Researcher: This site on a thioredoxin-like fold domain-containing protein from Acidobacteriota mixes greasy side chains, charged groups and loop backbone. How does a helical minibinder cover the nonpolar parts while giving the polar ones partners?

The target sequence is: MLLRKRVVAGLFALALSTPLMHAQFSGQSPRDNFRDTSILRPPAGSKVAIIVFEDLGCPACAKAHPYEQEVQKSTGATLVRYDFPLEGHIWTFDGAVAARYIQDKINPKLADQFRSDVFASQMQISNREDLHAYTDKWLKAHGQNPPFVMDPGGKLAAEVKADYDLGRRLNVEYTPTIVVVTKDHYQVISGTASLNFDPGNLQRATEAAVAQTKSAPAHAAAAKKTSAH

The starting binder is: GSDDEEIEQYLEYFQYYMEALEELARSDDDDDDEERFEKIEERFQNFLRWMRRKGYDDLADEFDEEFRRFKRRFRRLRRRFRRRRRR

Predicted starting complex, target first:
């Protein structure tokens, strides 16, 4: 009998994923009730991101939207938007599908413009028919032909639902939920009614996060020893 | 706790609706201001319906009462503007 069996040298490597540390880069950061924080990380190629869970019919989201863009431009942080259409907003799921259609079939810049224009006009969109008419008019005004069927395979709706499900796993309960993230830390900017969105807080937290990711590791280690919890 | 946070969010939404209506009322221009008002009103009524589904019937009734007061004021102001334009 040959005793050459597989050496199950069981390095049972439990992948030890370190959960993100709640941090305070700068300014106020409320205690959060987040659960699965795995998505609170910058996308590949980015050191700092601003993550936003938003609803196109949410007035607070509309108010925050231009400041998010301003901070992105001034700091170079990556802006990551997740669709979180609230149950009470009867057209905003369709609006998110339309934005994704524009992103995928036309280009991302026009999709950003569409989202901005919907936020600016949201008080004039009251139902799904209004949203569809708005979208058709908007596409024509931007030199595009409205499609007969926007989402024939349901792929875009599935993407919107996937974003929503990510927000539910994180325990997003309010829009906008805005979080500044690095690979190891995150700071909440907005996500409860008790903490109003403050553009200055977003700006300062993002600037501090960018500065920290540029620092030498020894600099960052010293800062961690002195930082508040 | 979380009820207080939801109430603050509803107050913020209510304020946004009222601000949109105030901007409309101050507009010197527009033959379609009644259509714009009706769109904001439809959104507002959907918002109240959502609040009631969440169990905030009394607060929704308070917001509706404030809206109805504004609607009466808005209609008086727009009648005044129409008279001034025809003169």

Modeller: The structures and binding changes here are computed from predicted interfaces, and none is measured. The binder's first helix starts out lying along target P59, M123 and Y174, while its second meets the stretch from Q122 to D130. Each variant is compared with the working design, the best so far.

Researcher: What happens with Y16A/I40Q in the binder?

Modeller: Predicted binding is reduced. Binder Y16 rests on target P59, A60 and K63, and I40 on target M123. Alanine removes a ring and glutamine puts a polar amide at a greasy contact. Either could matter, and the variant has no reliable pose to distinguish them.

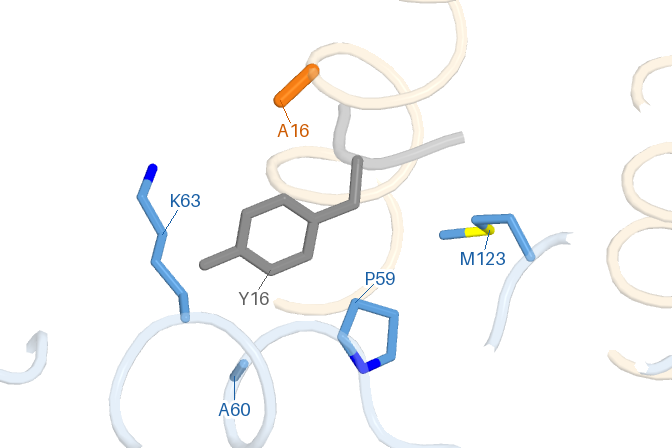
Y16A near target P59, A60, K63 and M123, with the variant laid onto the earlier pose, the old side chain gray, the new one orange and target residues blue. These views use one predicted model apiece and draw its polar contacts as dashes; the discussion ignores those that don't recur across predictions.

Researcher: And Y16M/K39Q?

Modeller: This pair reduces predicted binding. Binder K39 forms a salt bridge with target D130, lies against Q124 and makes a backbone hydrogen bond to S126. Glutamine cannot supply the charge, and methionine lacks the flat ring of Y16. With the placement uncertain, neither loss can be singled out.

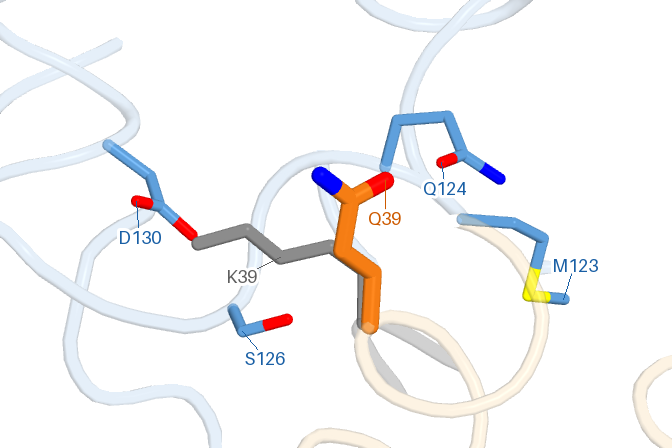
K39Q, laid onto the earlier pose, near target Q124, S126 and D130.

Researcher: What about R43E/N46R?

Modeller: Predicted binding is reduced, and the binder's position becomes uncertain. Binder R43 hydrogen-bonds to the backbone of target G57, Q122 and I125, and N46 to that of S126. Arginine suits backbone carbonyls because it donates hydrogen bonds, which charged glutamate cannot do. The longer side chain at 46 may also fit poorly.

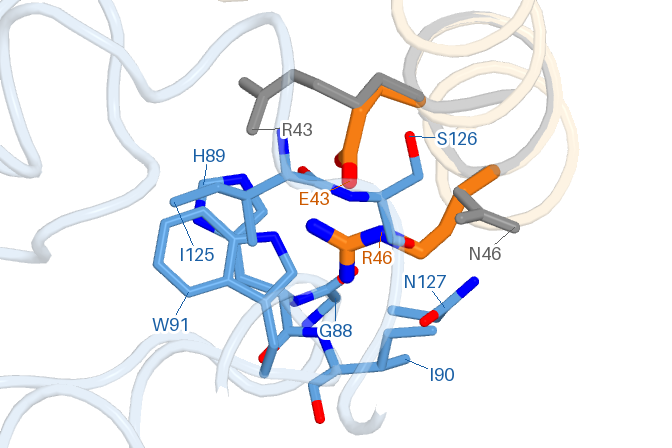
R43E/N46R, laid onto the earlier pose, near target H89, I90, I125 and S126.

Researcher: How does E8K/R43Y fare?

Modeller: It reduces predicted binding and gives no dependable pose. Binder E8, which touches target A193, reverses its charge. At 43, a rigid tyrosine probably cannot reproduce arginine's spread of backbone hydrogen bonds, though the two effects are not separated.

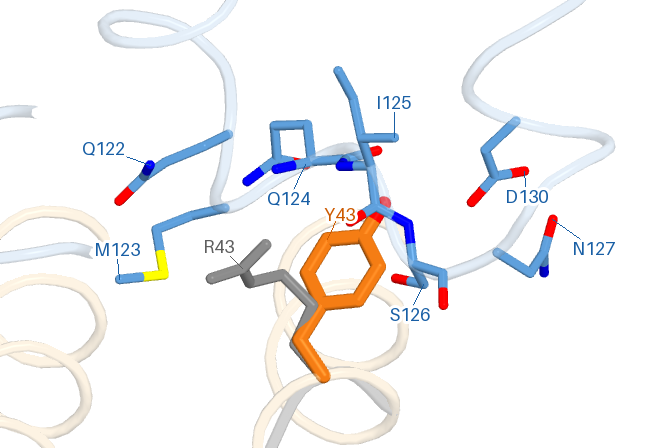
R43Y, laid onto the earlier pose, near target Q122, M123, I125 and S126.

Researcher: What does Y13I/K39N do?

Modeller: Predicted binding is reduced. Binder Y13 covers target C58 and P59, and isoleucine offers a different shape there. Asparagine at 39 is short and neutral, so it cannot keep the salt bridge to target D130. The new contacts are too uncertain to describe.

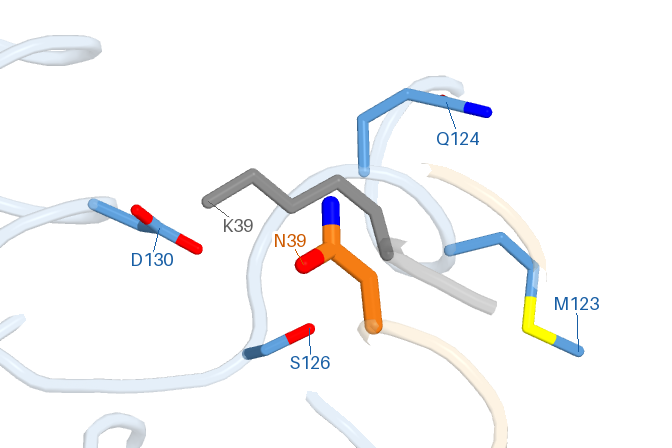
K39N near target Q124, S126 and D130.

Researcher: And Y10F/L11I?

Modeller: Predicted binding is improved, and this becomes the working design. Neither original residue has a lasting target contact. Afterward, binder F10 still has none, and I11 only grazes the target's L11. The pose shifts and binder W50 gains contact with target L86, so the benefit may be indirect.

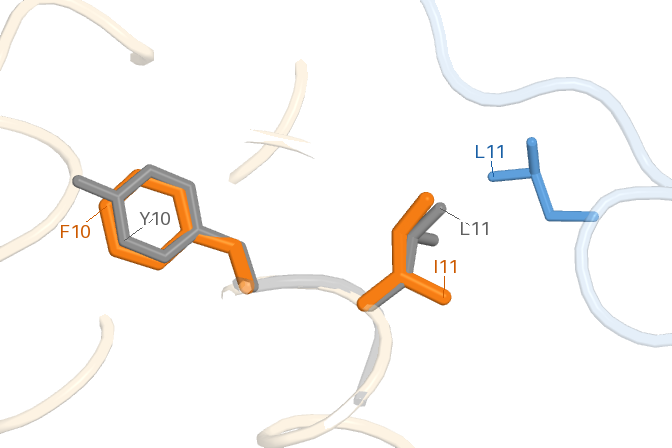
L11I and Y10F near target L11, with the old binder laid onto the new pose.

Researcher: What comes of Y13D/E42G?

Modeller: The pair improves predicted binding and is carried forward. Binder Y13 touches target C58, P59 and H89, whereas aspartate keeps only P59. Binder E42 lies on target S126 and hydrogen-bonds to N127, while glycine just brushes S126. As the pose moves, binder K39 also loses its backbone hydrogen bond. Removing an acid from the neighborhood of target D130 might help, but these shrinking contacts do not explain the gain.

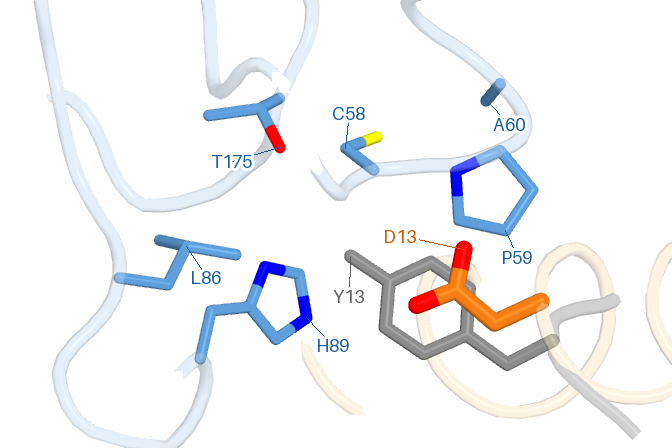
Y13D near target C58, P59 and H89.

Researcher: How about D4W/Y17K/I40V?

Modeller: Predicted binding is greatly reduced, with no trustworthy pose. Binder D4 has no regular target partner, but Y17 and I40 both lie against target M123. Bringing a charge to that methionine while shortening its other partner plausibly weakens the packing. The added tryptophan could contribute too.

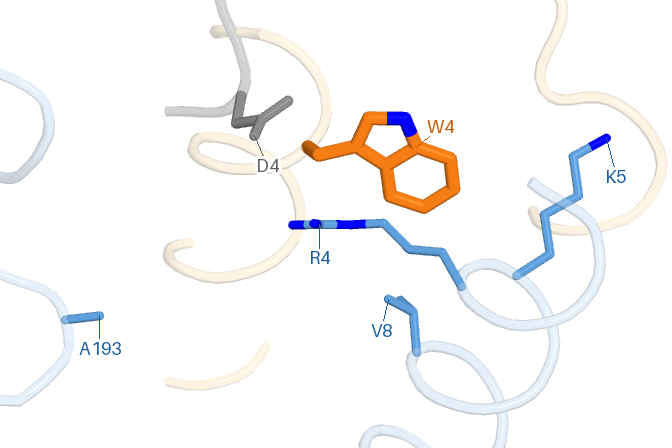
D4W near target R4, K5, V8 and A193.

Researcher: And R36M/R43K/W50L?

Modeller: These sharply reduce predicted binding and leave the placement unresolved. Binder R36 touches target Q124, W50 covers target L86 and G88, and R43 bonds to the target backbone. Lysine keeps the charge at 43 but lacks arginine's broad hydrogen-bonding head, and leucine covers less than tryptophan. Any of the mutations could be responsible.

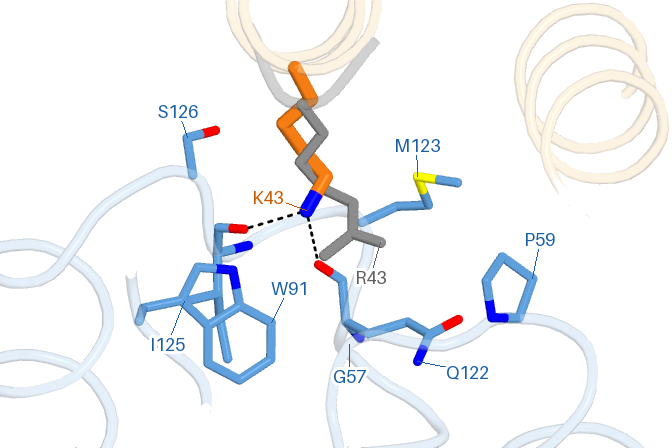
R43K near target G57, Q122, I125 and S126.

Researcher: What does K39L do alone?

Modeller: Predicted binding is greatly reduced, and no clear pose emerges. Lysine lies against target Q124 and pairs with D130, whereas leucine offers only hydrocarbon to this polar spot. This mutation isolates position 39, and a need for the salt bridge would also fit the glutamine and asparagine variants.

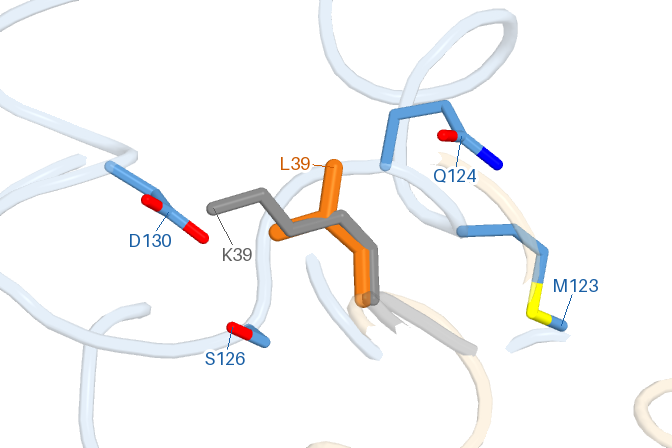
K39L, laid onto the earlier pose, near target Q124, S126 and D130.

Researcher: What about S2F?

Modeller: It improves predicted binding and joins the working design. Serine touches only target E173, while phenylalanine also reaches F84, L86 and R168. The ring probably helps by covering nonpolar surface that serine cannot reach. In the shifted pose, binder E6 gains contact with target L86 and a hydrogen bond to the E87 backbone. Binder D3, however, approaches the like charge of E87, and R43 loses its bond to target Q122.

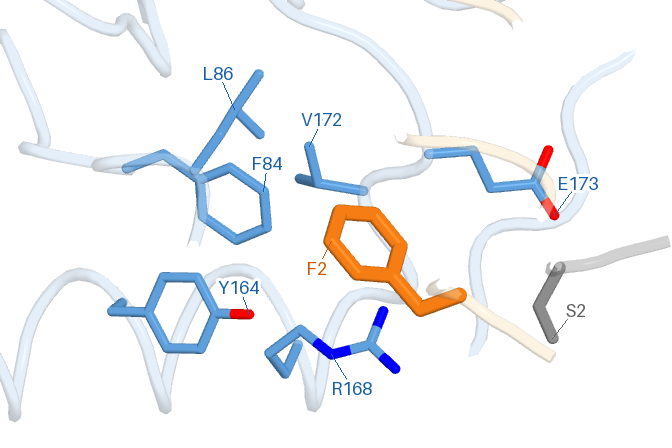
S2F near target F84, L86, R168 and E173.

Researcher: How does I11V/K39E/E62R turn out?

Modeller: Predicted binding is reduced by a wide margin. Binder V11 settles against the target's L11, and position 62 has no stable contact either way. Glutamate at 39 loses the salt bridge and only skims target M123, Q124 and S126, plausibly repelled by D130. Binder A20 and L21 also leave M123. New hydrogen bonds from binder D13 and R43 apparently do not compensate.

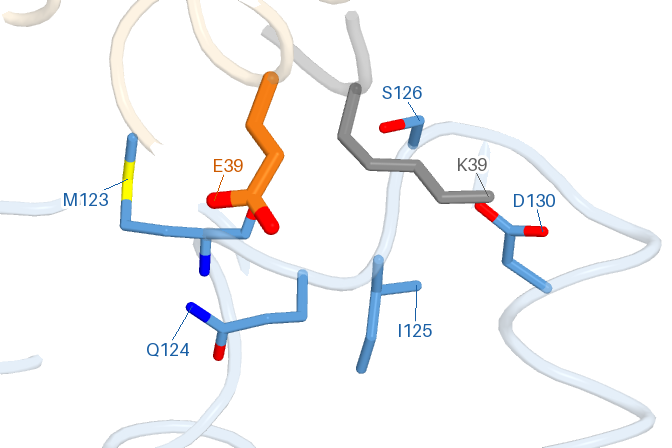
K39E near target M123, Q124, S126 and D130.

Researcher: And L48K/F70A?

Modeller: Predicted binding is reduced, although neither position holds a target contact before or after. The pose changes, and binder F2 loses target F84, L86 and R168, even as E5 gains contacts around target Y174 and A193. The original hydrophobic residues may support the helical bundle that positions F2.

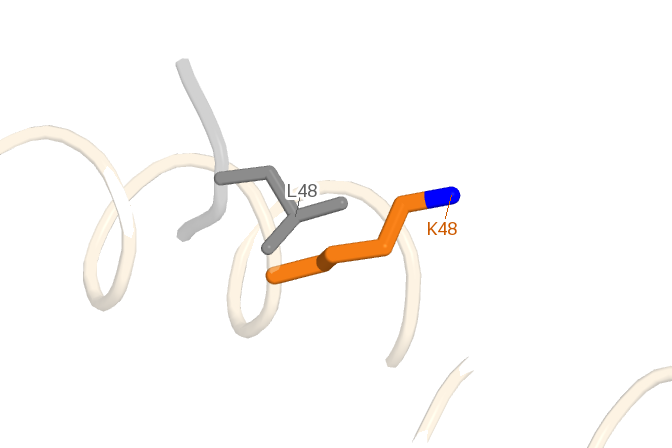
L48K, with no target residue close enough to be drawn.

Researcher: What happens with F2L/I40L?

Modeller: The pair reduces predicted binding. Leucine at 2 keeps target R168 but loses F84, L86 and E173. Leucine at 40 no longer holds target M123, and binder A20 slips off it too. Both replacements are hydrophobic, which suggests that reach and shape matter, though their separate costs are unknown.

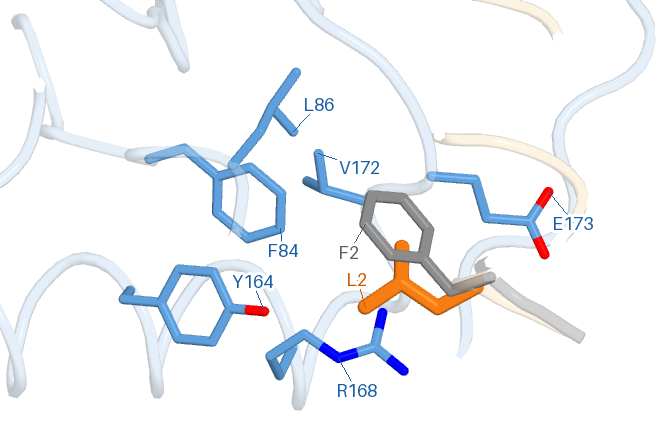
F2L near target F84, L86, R168 and E173.

Researcher: What about E5I/E6L/F63L?

Modeller: Predicted binding is improved, making this the working design. Binder E5 sits close to the like charge of target E173. Isoleucine removes that repulsion and lies against both E173 and Y174. Leucine at 6 keeps target L86 but gives up hydrogen bonds to the E87 and G88 backbone, and L63 newly grazes target F12. As the binder shifts, its F10 settles onto target L86, G88 and H89, while F2 leaves L86. Fewer acids and more nonpolar packing may explain the gain, but no mutation can take sole credit.

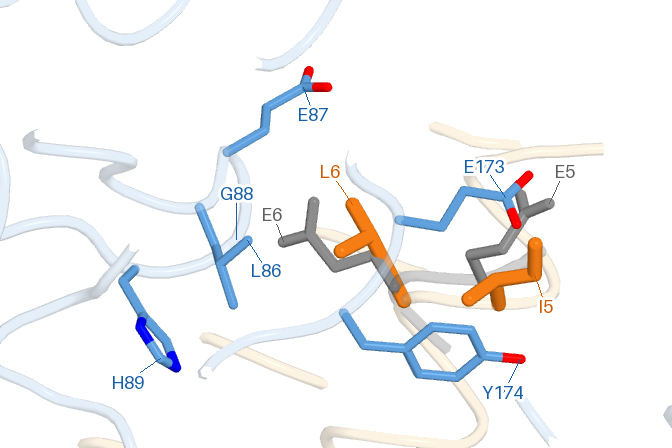
E6L and E5I near target L86, E87, E173 and Y174.

Researcher: And R69E?

Modeller: Predicted binding is essentially unchanged, so the working design stays. The pose moves, but neither arginine nor glutamate at 69 engages the target consistently, which probably explains why the charge reversal is tolerated.

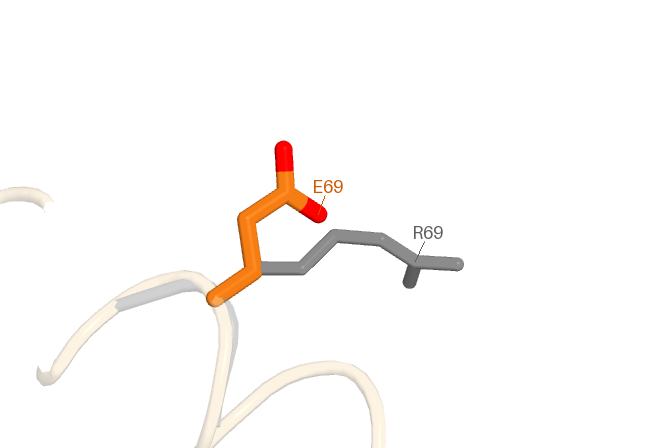
R69E, with the old binder laid onto the new pose and no target residue close enough to be drawn.

Researcher: What does Y16A/F47V do?

Modeller: It leaves predicted binding about unchanged and is not kept. Alanine at 16 still touches target P59, and valine at 47 lightly meets G88 and H89, where phenylalanine has no lasting contact. Binder E12 gains a hydrogen bond to target Y174, while I5 loses contact with that ring. The tyrosine at 16 thus looks dispensable in this setting, so its removal need not explain the earlier Y16A/I40Q result.

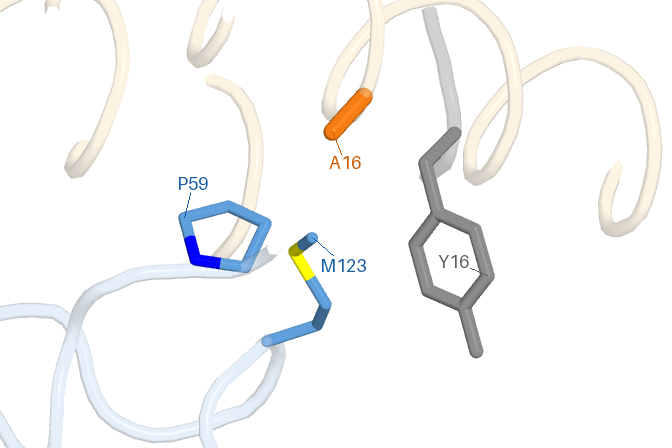
Y16A near target P59 and M123.

Researcher: Which design is best overall?

Modeller: The one carrying S2F/E5I/E6L/Y10F/L11I/Y13D/E42G/F63L. Its predicted binding is greatly improved over the start, and its interface is modelled with confidence.

Its sequence is: GFDDILIEQFIEDFQYYMEALEELARSDDDDDDEERFEKIEGRFQNFLRWMRRKGYDDLADELDEEFRRFKRRFRRLRRRFRRRRRR

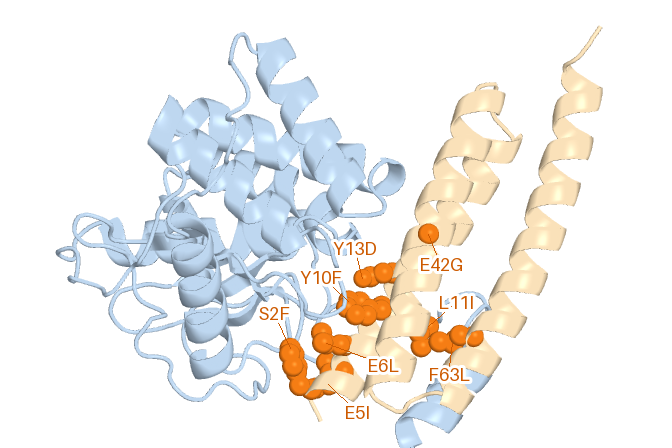
The whole final complex, with the target pale blue, the binder pale orange and side chains that differ from the start as orange spheres.

Researcher: What does this target want from a binder?

Modeller: The predictions favor an aromatic ring at binder position 2, against target F84, R168 and E173, and a lysine at 39, paired with target D130. Mutations made alone support both choices.

The remaining evidence comes from combined mutations and modelled contacts. It favors nonpolar side chains at binder 5, 6 and 10, over target Y174 and the L86 to H89 loop, with binder W50 beside target G88. Binder Y17, A20, L21 and I40 surround target M123, and arginine at 43 supplies a hydrogen bond to the target backbone. Large rings at binder 13 and 16 appear optional.

The predictions argue against a neutral or acidic residue at 39 and, less directly, against replacing R43, disturbing the packing around target M123, placing an acid beside target E173, or stripping hydrophobic residues that may hold the binder's helices together.